The target is a DUF7736 domain-containing protein.

Target sequence: MNVLPMARYRQPEMKQGIEMQKLTQQQCVILTGFTGILHGEFEWFHADLEARLGREVQTSELGYPEFMDECKALYEEDFNGLMPE

Starting binder sequence: SKKEDRRYFLSFLTNAAQSGDKSSEAYQRAGELIKNHPEFKSYESLEKFFKTKLKELYKEFSGKLSEGIRIMIDNAFKRNTKLAYERFVKPQ

In silico complex, binder last:
């Protein structure tokens, strides 16, 4: 039985335990849209934003404050739902 | 206004920095904006500007933000600021 290098593998228990330290994909998207600070992958946020708006969104639009205000409003209810009571 | 434009500058730069696609319009626009902003010439000045925006966000919630969510936002802030500095400010 071969011993695998630690650098190549996470132990099975560590893989399962990592979920407690990471945001879900949807949580990342909600935080990104509300705060304007990227959480997780940009492609996750971009796809969700296009779905919410029902149109294609050019990434250059994110450089305009009026559009980022719109994103903040769009995600605000979901963001409030992340807060514990 | 010009003050409000600076306020949302972070989201544009950090999103473009995260994408990493130097050919994209968003990346090229972010680079041009940085070049024309002397206050964004060092890691410290960039961090100071973005930290101000983060503090404004935290004030908006008036202490309702959970510790866990705050830690996650703080960690993302640090990562995003470092990437923006490395991609748009640090000498190549």
């Amino acid at each position: 039985m071969n011993v695998l290098p630690m650098a190549r593998y996470r132990q099975p228990e560590m893989k399962q335990g990592i979920e407690m330290q990471k945001l879900t994909q949807q949580q990342c998207v909600i935080l990104t849209g509300f705060t304007g600070i990227l959480h997780g992958e940009f492609e996750w946020f971009h796809a969700d934003l296009e779905a919410r708006l029902g149109r294609e969104v050019q990434t250059s639009e994110l450089g305009y404050p009026e559009f980022m205000d719109e994103c903040k409003a769009l995600y605000e209810e979901d963001f409030n739902g992340l807060m514990p009571e | 206004s010009k003050k409000e434009d600076r306020r949302y500058f972070l989201s544009f730069l950090t999103n473009a920095a995260q994408s990493g696609d130097k050919s994209s319009e968003a990346y090229q626009r972010a680079g041009e904006l940085i070049k024309n902003h002397p206050e964004f010439k060092s890691y410290e000045s960039l961090e100071k500007f973005f930290k101000t925006k983060l503090k404004e966000l935290y004030k908006e919630f008036s202490g309702k933000l959970s510790e866990g969510i705050r830690i996650m936002i703080d960690n993302a802030f640090k990562r995003n600021t470092k990437l923006a500095y490395e991609r748009f400010v640090k000498p190549q």

All structures and binding outcomes described here were computed, not measured.

## Step 1: Y8F

Binder Tyr8, in a loop, lay against target Pro65, Met68 and Asp69 and hydrogen-bonded to Asp69. The call for Y8F was that predicted binding went far down from the starting design. The variant could not be placed reliably on the target. Phenylalanine lacks only the hydroxyl, so that group appeared to matter, though not necessarily through its bond to Asp69.

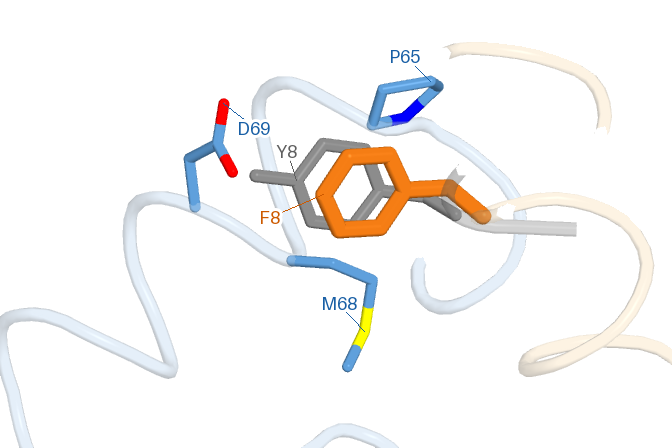
Y8F beside target Pro65, Met68 and Asp69, with the old side chain gray, the new one orange and target residues blue. These views use one predicted model apiece and draw its polar contacts as dashes; the text follows the consensus of the predictions, so the two can differ.

## Step 2: N15M

Asn15, in binder helix 1, touched target Phe42 and Leu62. The N15M substitution was predicted to be roughly neutral for affinity, so the starting design remained the current lead. Methionine also reached target Phe45, and the binder shifted: its Gln18 met target Phe42, while its Asn80 left target Ile37. The gains and the loss may have cancelled.

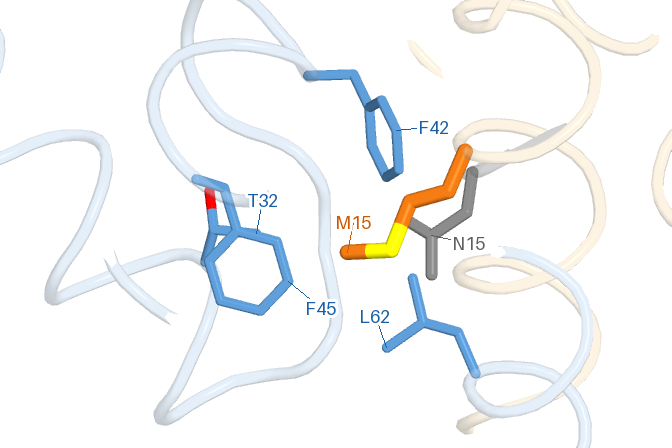
N15M with target Thr32, Phe42, Phe45 and Leu62, the old binder overlaid on the new pose.

## Step 3: T14A, K53Q, G68Q

Binder Thr14 in helix 1 only grazed target Leu38, while binder Lys53 in helix 3 and Gly68 in helix 4 had no consistent partner. Against the current lead, the T14A/K53Q/G68Q variant won on predicted affinity by a wide margin, and all three substitutions were carried forward.

Gln68 rested against target Gln21, Gln53 brushed target Thr35 and Met68, and Ala14 made no lasting contact. The binder also shifted. Its Ser11 gained a backbone-to-backbone hydrogen bond with target Gly36 and contact with Leu38, and its Phe12 reached target Thr59. Glutamine's reach at position 68 or the reseating of helix 1 could explain the gain, but no substitution was tested alone.

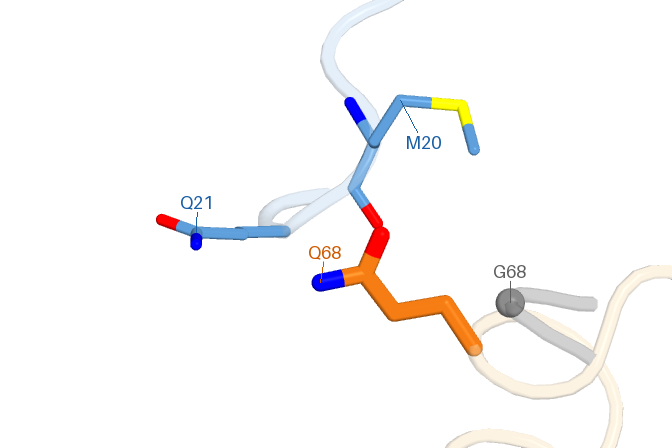
G68Q with target Met20 and Gln21.

## Step 4: A26L

Ala26, in binder helix 2, sat against target Thr59 and Ser60. In comparison to the current lead, the binder carrying A26L showed a large loss of predicted affinity. Leucine found no stable partner, and binder Arg7, Ser11 and Phe12 lost target Lys72, Leu38 and Thr59, respectively. A space that suited a methyl group was probably too tight for leucine.

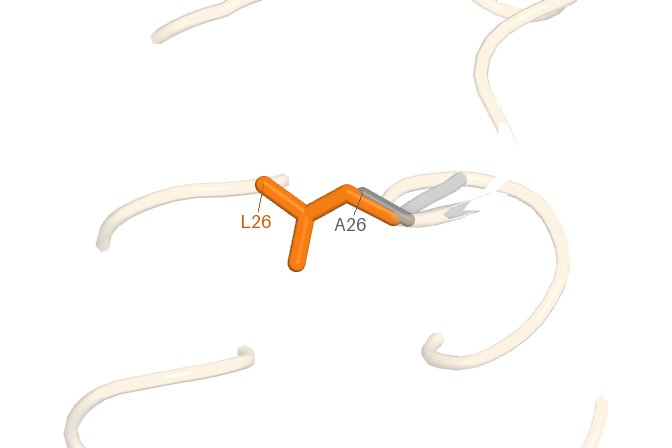
A26L, with the old binder overlaid on the new pose and no target residue near enough to draw.

## Step 5: Y8R, L10I, F12L

Binder Tyr8 touched target Pro65. In binder helix 1, Leu10 shared a backbone hydrogen bond with target Gly36, and Phe12 covered target Thr59, Ser60, Leu62 and Gly63. Computationally, the binder carrying Y8R, L10I and F12L bound very unfavorably compared with the current lead.

Arg8 still touched target Pro65, but Ile10 lost the backbone bond and Leu12 kept only target Gly63. Leucine probably could not replace the broad aromatic face, and isoleucine's branch near the backbone may have disturbed the helix, though the effects could not be separated.

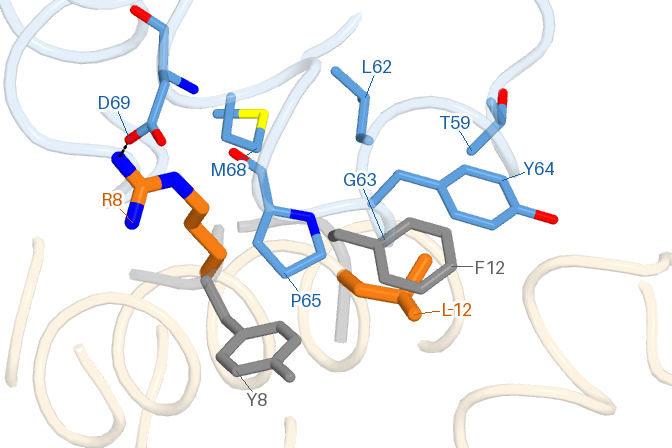
Y8R and F12L with target Thr59, Leu62, Gly63, Pro65 and their neighbors.

## Step 6: R7Q

Binder Arg7, in a loop, leaned on target Lys72 despite their shared positive charge. R7Q left the binder's predicted hold on the target looser than that of the current lead. Glutamine made no persistent contact, and binder Leu54 lost target Ile37. Arginine's length, or its charge near target Asp69, may have outweighed the repulsion.

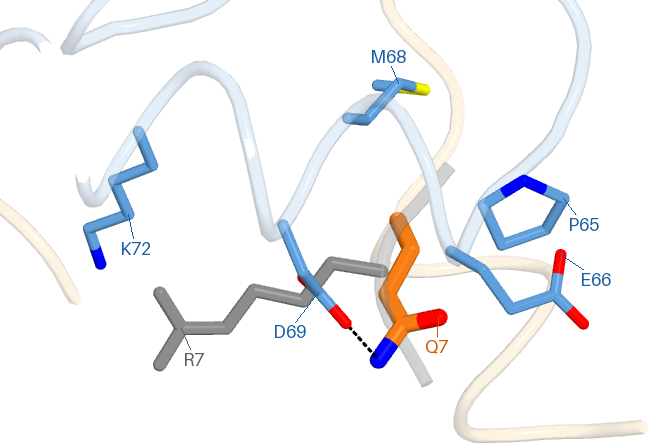
R7Q with target Pro65, Glu66, Met68, Asp69 and Lys72.

## Step 7: L33N, I69E, N80S

Leu33 in binder helix 2 touched target Gly63. In binder helix 4, Ile69 skimmed target Leu31 and Leu82, while Asn80 lay against target Ile37 and Leu38 and hydrogen-bonded to the Leu38 backbone. The call for L33N, I69E and N80S was that predicted binding fell sharply below the current lead.

No trustworthy binding arrangement emerged. A charge beside leucines, lost hydrophobic packing at position 33 and a serine too short for the backbone bond were all plausible causes.

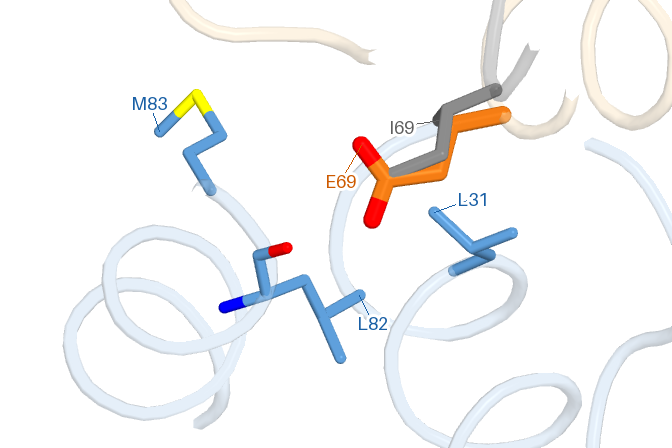
I69E with target Leu31, Leu82 and Met83, the variant overlaid on the earlier design's pose.

## Step 8: S11R, N15G, N80K

Binder Ser11 hydrogen-bonded to the backbone of target Gly36 and touched Ile37 and Leu38. Binder Asn15 met target Phe42, and binder Asn80 bonded to the target backbone at Leu38. Together, the S11R, N15G and N80K substitutions greatly reduced predicted affinity relative to the current lead.

The variant's position on the target was uncertain. Long, charged side chains may have crowded a target loop that suited short polar ones, and glycine may have weakened helix 1.

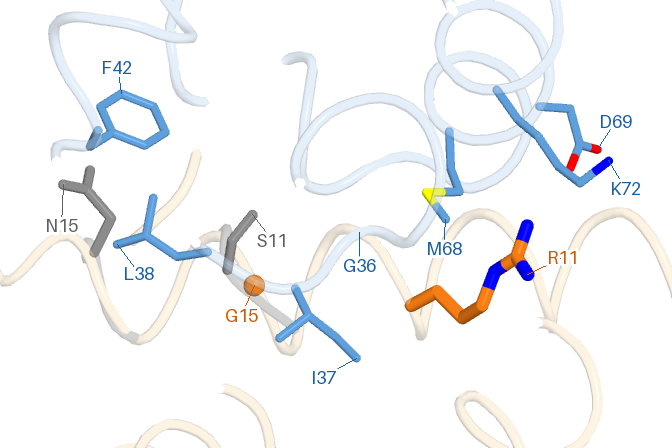
S11R and N15G near target Gly36, Ile37, Leu38 and Phe42, the variant overlaid on the earlier design's pose.

## Step 9: R29L

Arg29, in binder helix 2, lay along target Gly63 and Tyr64 and hydrogen-bonded to the Gly63 backbone. Against the current lead, the R29L variant lost on predicted affinity. Leucine kept only target Tyr64, while binder Arg7 and Phe12 parted from target Lys72 and Thr59, respectively. Hydrophobic contact alone apparently could not replace a hydrogen-bond donor.

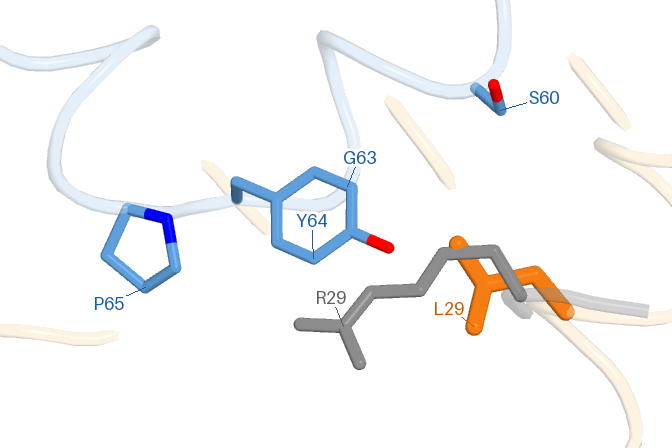
R29L with target Ser60, Gly63, Tyr64 and Pro65.

## Step 10: F12Q

Binder Phe12 spread its ring over target Thr59, Ser60, Leu62 and Gly63. In comparison to the current lead, the binder carrying F12Q showed a severe loss of modelled affinity. No dependable complex was obtained. A flexible polar side chain was probably a poor substitute for a flat hydrophobic ring on this patch.

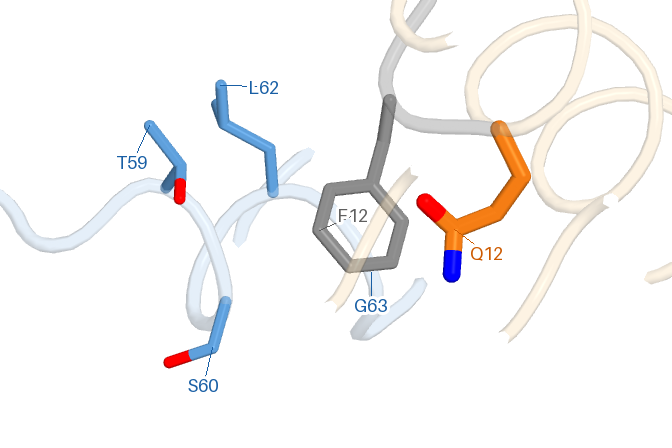
F12Q with target Thr59, Ser60, Leu62 and Gly63.

## Step 11: Q18N

Gln18, in binder helix 1, had no regular contact with the target in the current lead. Computationally, the binder carrying Q18N bound favorably compared with that design, and it became the current lead. The shorter asparagine had no regular contact either, although binder Arg7 now reached target Met68. The contacts at position 18 did not explain the gain, which may have been indirect.

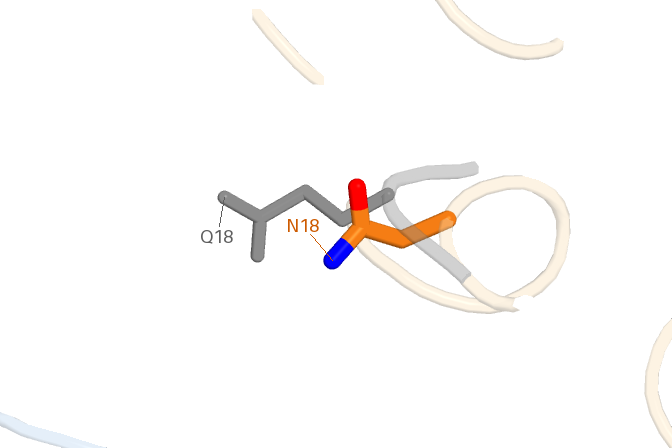
Q18N, with no target residue close enough to be drawn.

## Step 12: K64R

Binder Lys64, in a loop, lightly touched target Met83 and Pro84. K64R left the binder's modelled hold on the target looser than that of the current lead. Arginine kept those glancing contacts and added another with target Asn80, which offered no clear reason for the loss.

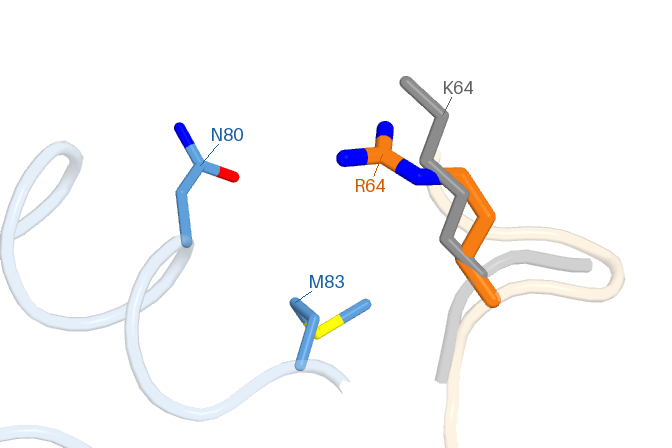
K64R with target Asn80 and Met83.

## Step 13: L54I

Leu54, in binder helix 3, rested on target Ile37. The call for L54I was that predicted binding went down from the current lead. Isoleucine touched the same residue, so the contacts left the result unexplained. Its different branching may have fitted the helix less well.

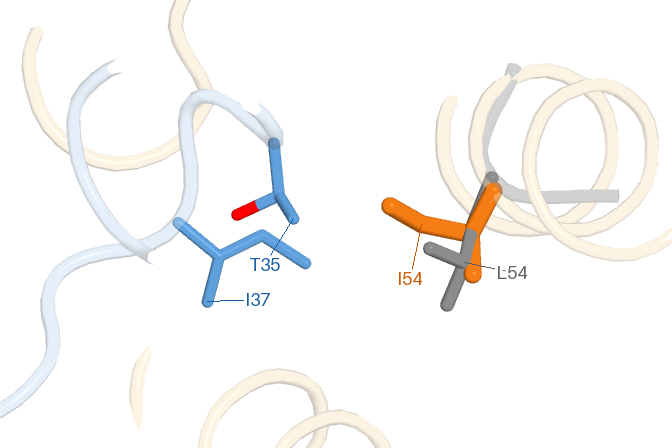
L54I with target Thr35 and Ile37.

## Step 14: Y8F, F12V, A26L

Binder Tyr8 touched target Pro65, binder Phe12 covered target Thr59, Ser60, Leu62 and Gly63, and binder Ala26 abutted target Thr59 and Ser60. The Y8F, F12V and A26L substitutions strongly reduced predicted affinity relative to the current lead.

The binder moved, setting Phe8 against target Gly63, Tyr64 and Pro65, while its Val12 and Leu26 made only faint contact. Binder Phe9 lost target Gly36 and Phe45, and binder Glu4 approached the like-charged target Asp69. Removing a ring and adding bulk over the same patch probably spoiled the fit, and Y8F may also have contributed.

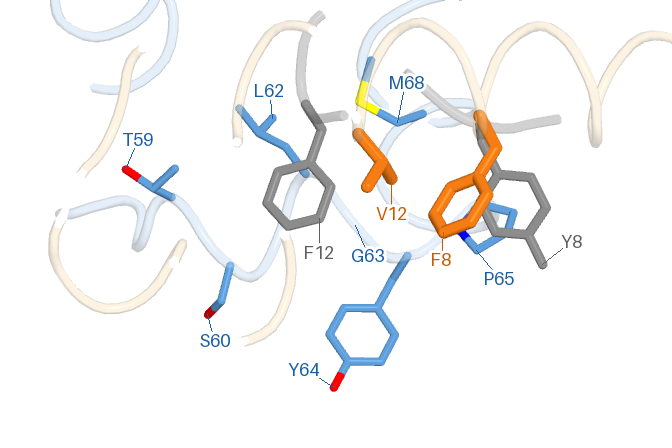
Y8F and F12V with target Thr59, Ser60, Leu62, Gly63, Tyr64, Pro65 and Met68.

## Step 15: Y8F

In the current lead, binder Tyr8 touched only target Pro65, without its original hydrogen bond to target Asp69. Against this design, the Y8F variant lost heavily on predicted affinity. The binder shifted, leaving Phe8 without a settled partner. Its Arg7 lost target Met68, and its Phe9 lost target Gly36 and Phe45. The Asp69 bond therefore could not be the whole explanation for tyrosine's value, and the hydroxyl may have helped to position the loop.

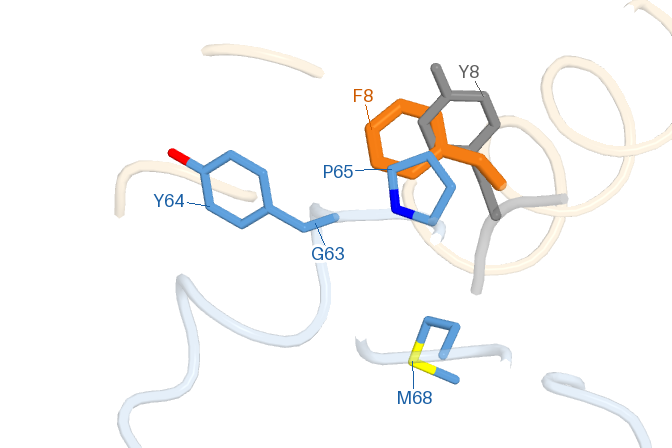
Y8F with target Gly63, Tyr64, Pro65 and Met68.

## Step 16: A26L, L57I, N75E

Binder Ala26 met target Thr59 and Ser60, and Leu57 in binder helix 3 touched target Phe34, Thr35 and Lys72. Asn75 in binder helix 4 had no consistent partner. In comparison to the current lead, the binder carrying A26L, L57I and N75E showed a large loss of predicted affinity.

In a shifted complex, Leu26 met target Leu62, Ile57 disengaged and Glu75 grazed target Met20. Binder Asn18 gained target Leu38, but binder Arg7 and Phe9 again lost contacts. A26L, costly on its own in step 4, was a likely contributor, while the other two were never isolated.

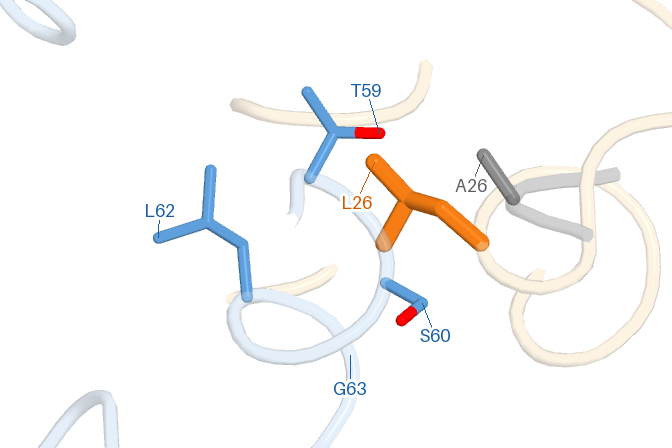
A26L with target Thr59, Ser60, Leu62 and Gly63.

## The best design and what the predictions favor

The best design came from step 11 and carried T14A, Q18N, K53Q and G68Q. It was predicted to bind far better than the start, with a confidently modelled interface.

Final binder sequence: SKKEDRRYFLSFLANAANSGDKSSEAYQRAGELIKNHPEFKSYESLEKFFKTQLKELYKEFSGKLSEQIRIMIDNAFKRNTKLAYERFVKPQ

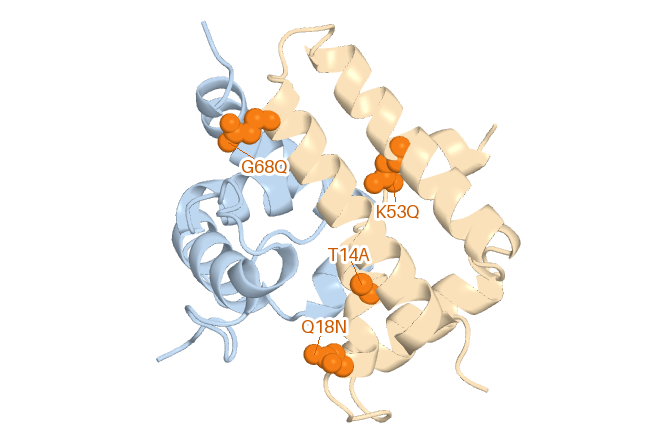
The whole final complex, with the target pale blue, the binder pale orange and side chains that differ from the start as orange spheres.

Along the target surface from Thr59 to Pro65, the predictions favor a binder with an aromatic ring at position 12, a small side chain at 26, a long hydrogen-bond donor at 29 and tyrosine at 8. They also favor arginine at 7, which in the final model formed a salt bridge with target Asp69.

At the target loop from Gly36 to Leu38, they favor hydrogen bonds to the backbone, supplied by the main chain of binder Leu10 and Ser11 and by binder Asn80, with binder Leu54 alongside. Hydrophobic binder residues completed the modelled interface, though none of these was tested alone: Phe9 against target Phe45 and Met68, Leu57 and Phe61 against target Phe34, and Ile73 against target Leu31.

The predicted gains came from positions that had little or no contact with the target, including binder position 68, where glutamine reached target Gln21. The predictions favor exploring such margins while preserving the established contacts. They disfavor bulk at binder position 26, loss of the ring at 12, removal of the arginines at 7 and 29, and even the conservative substitutions Y8F, L54I and K64R.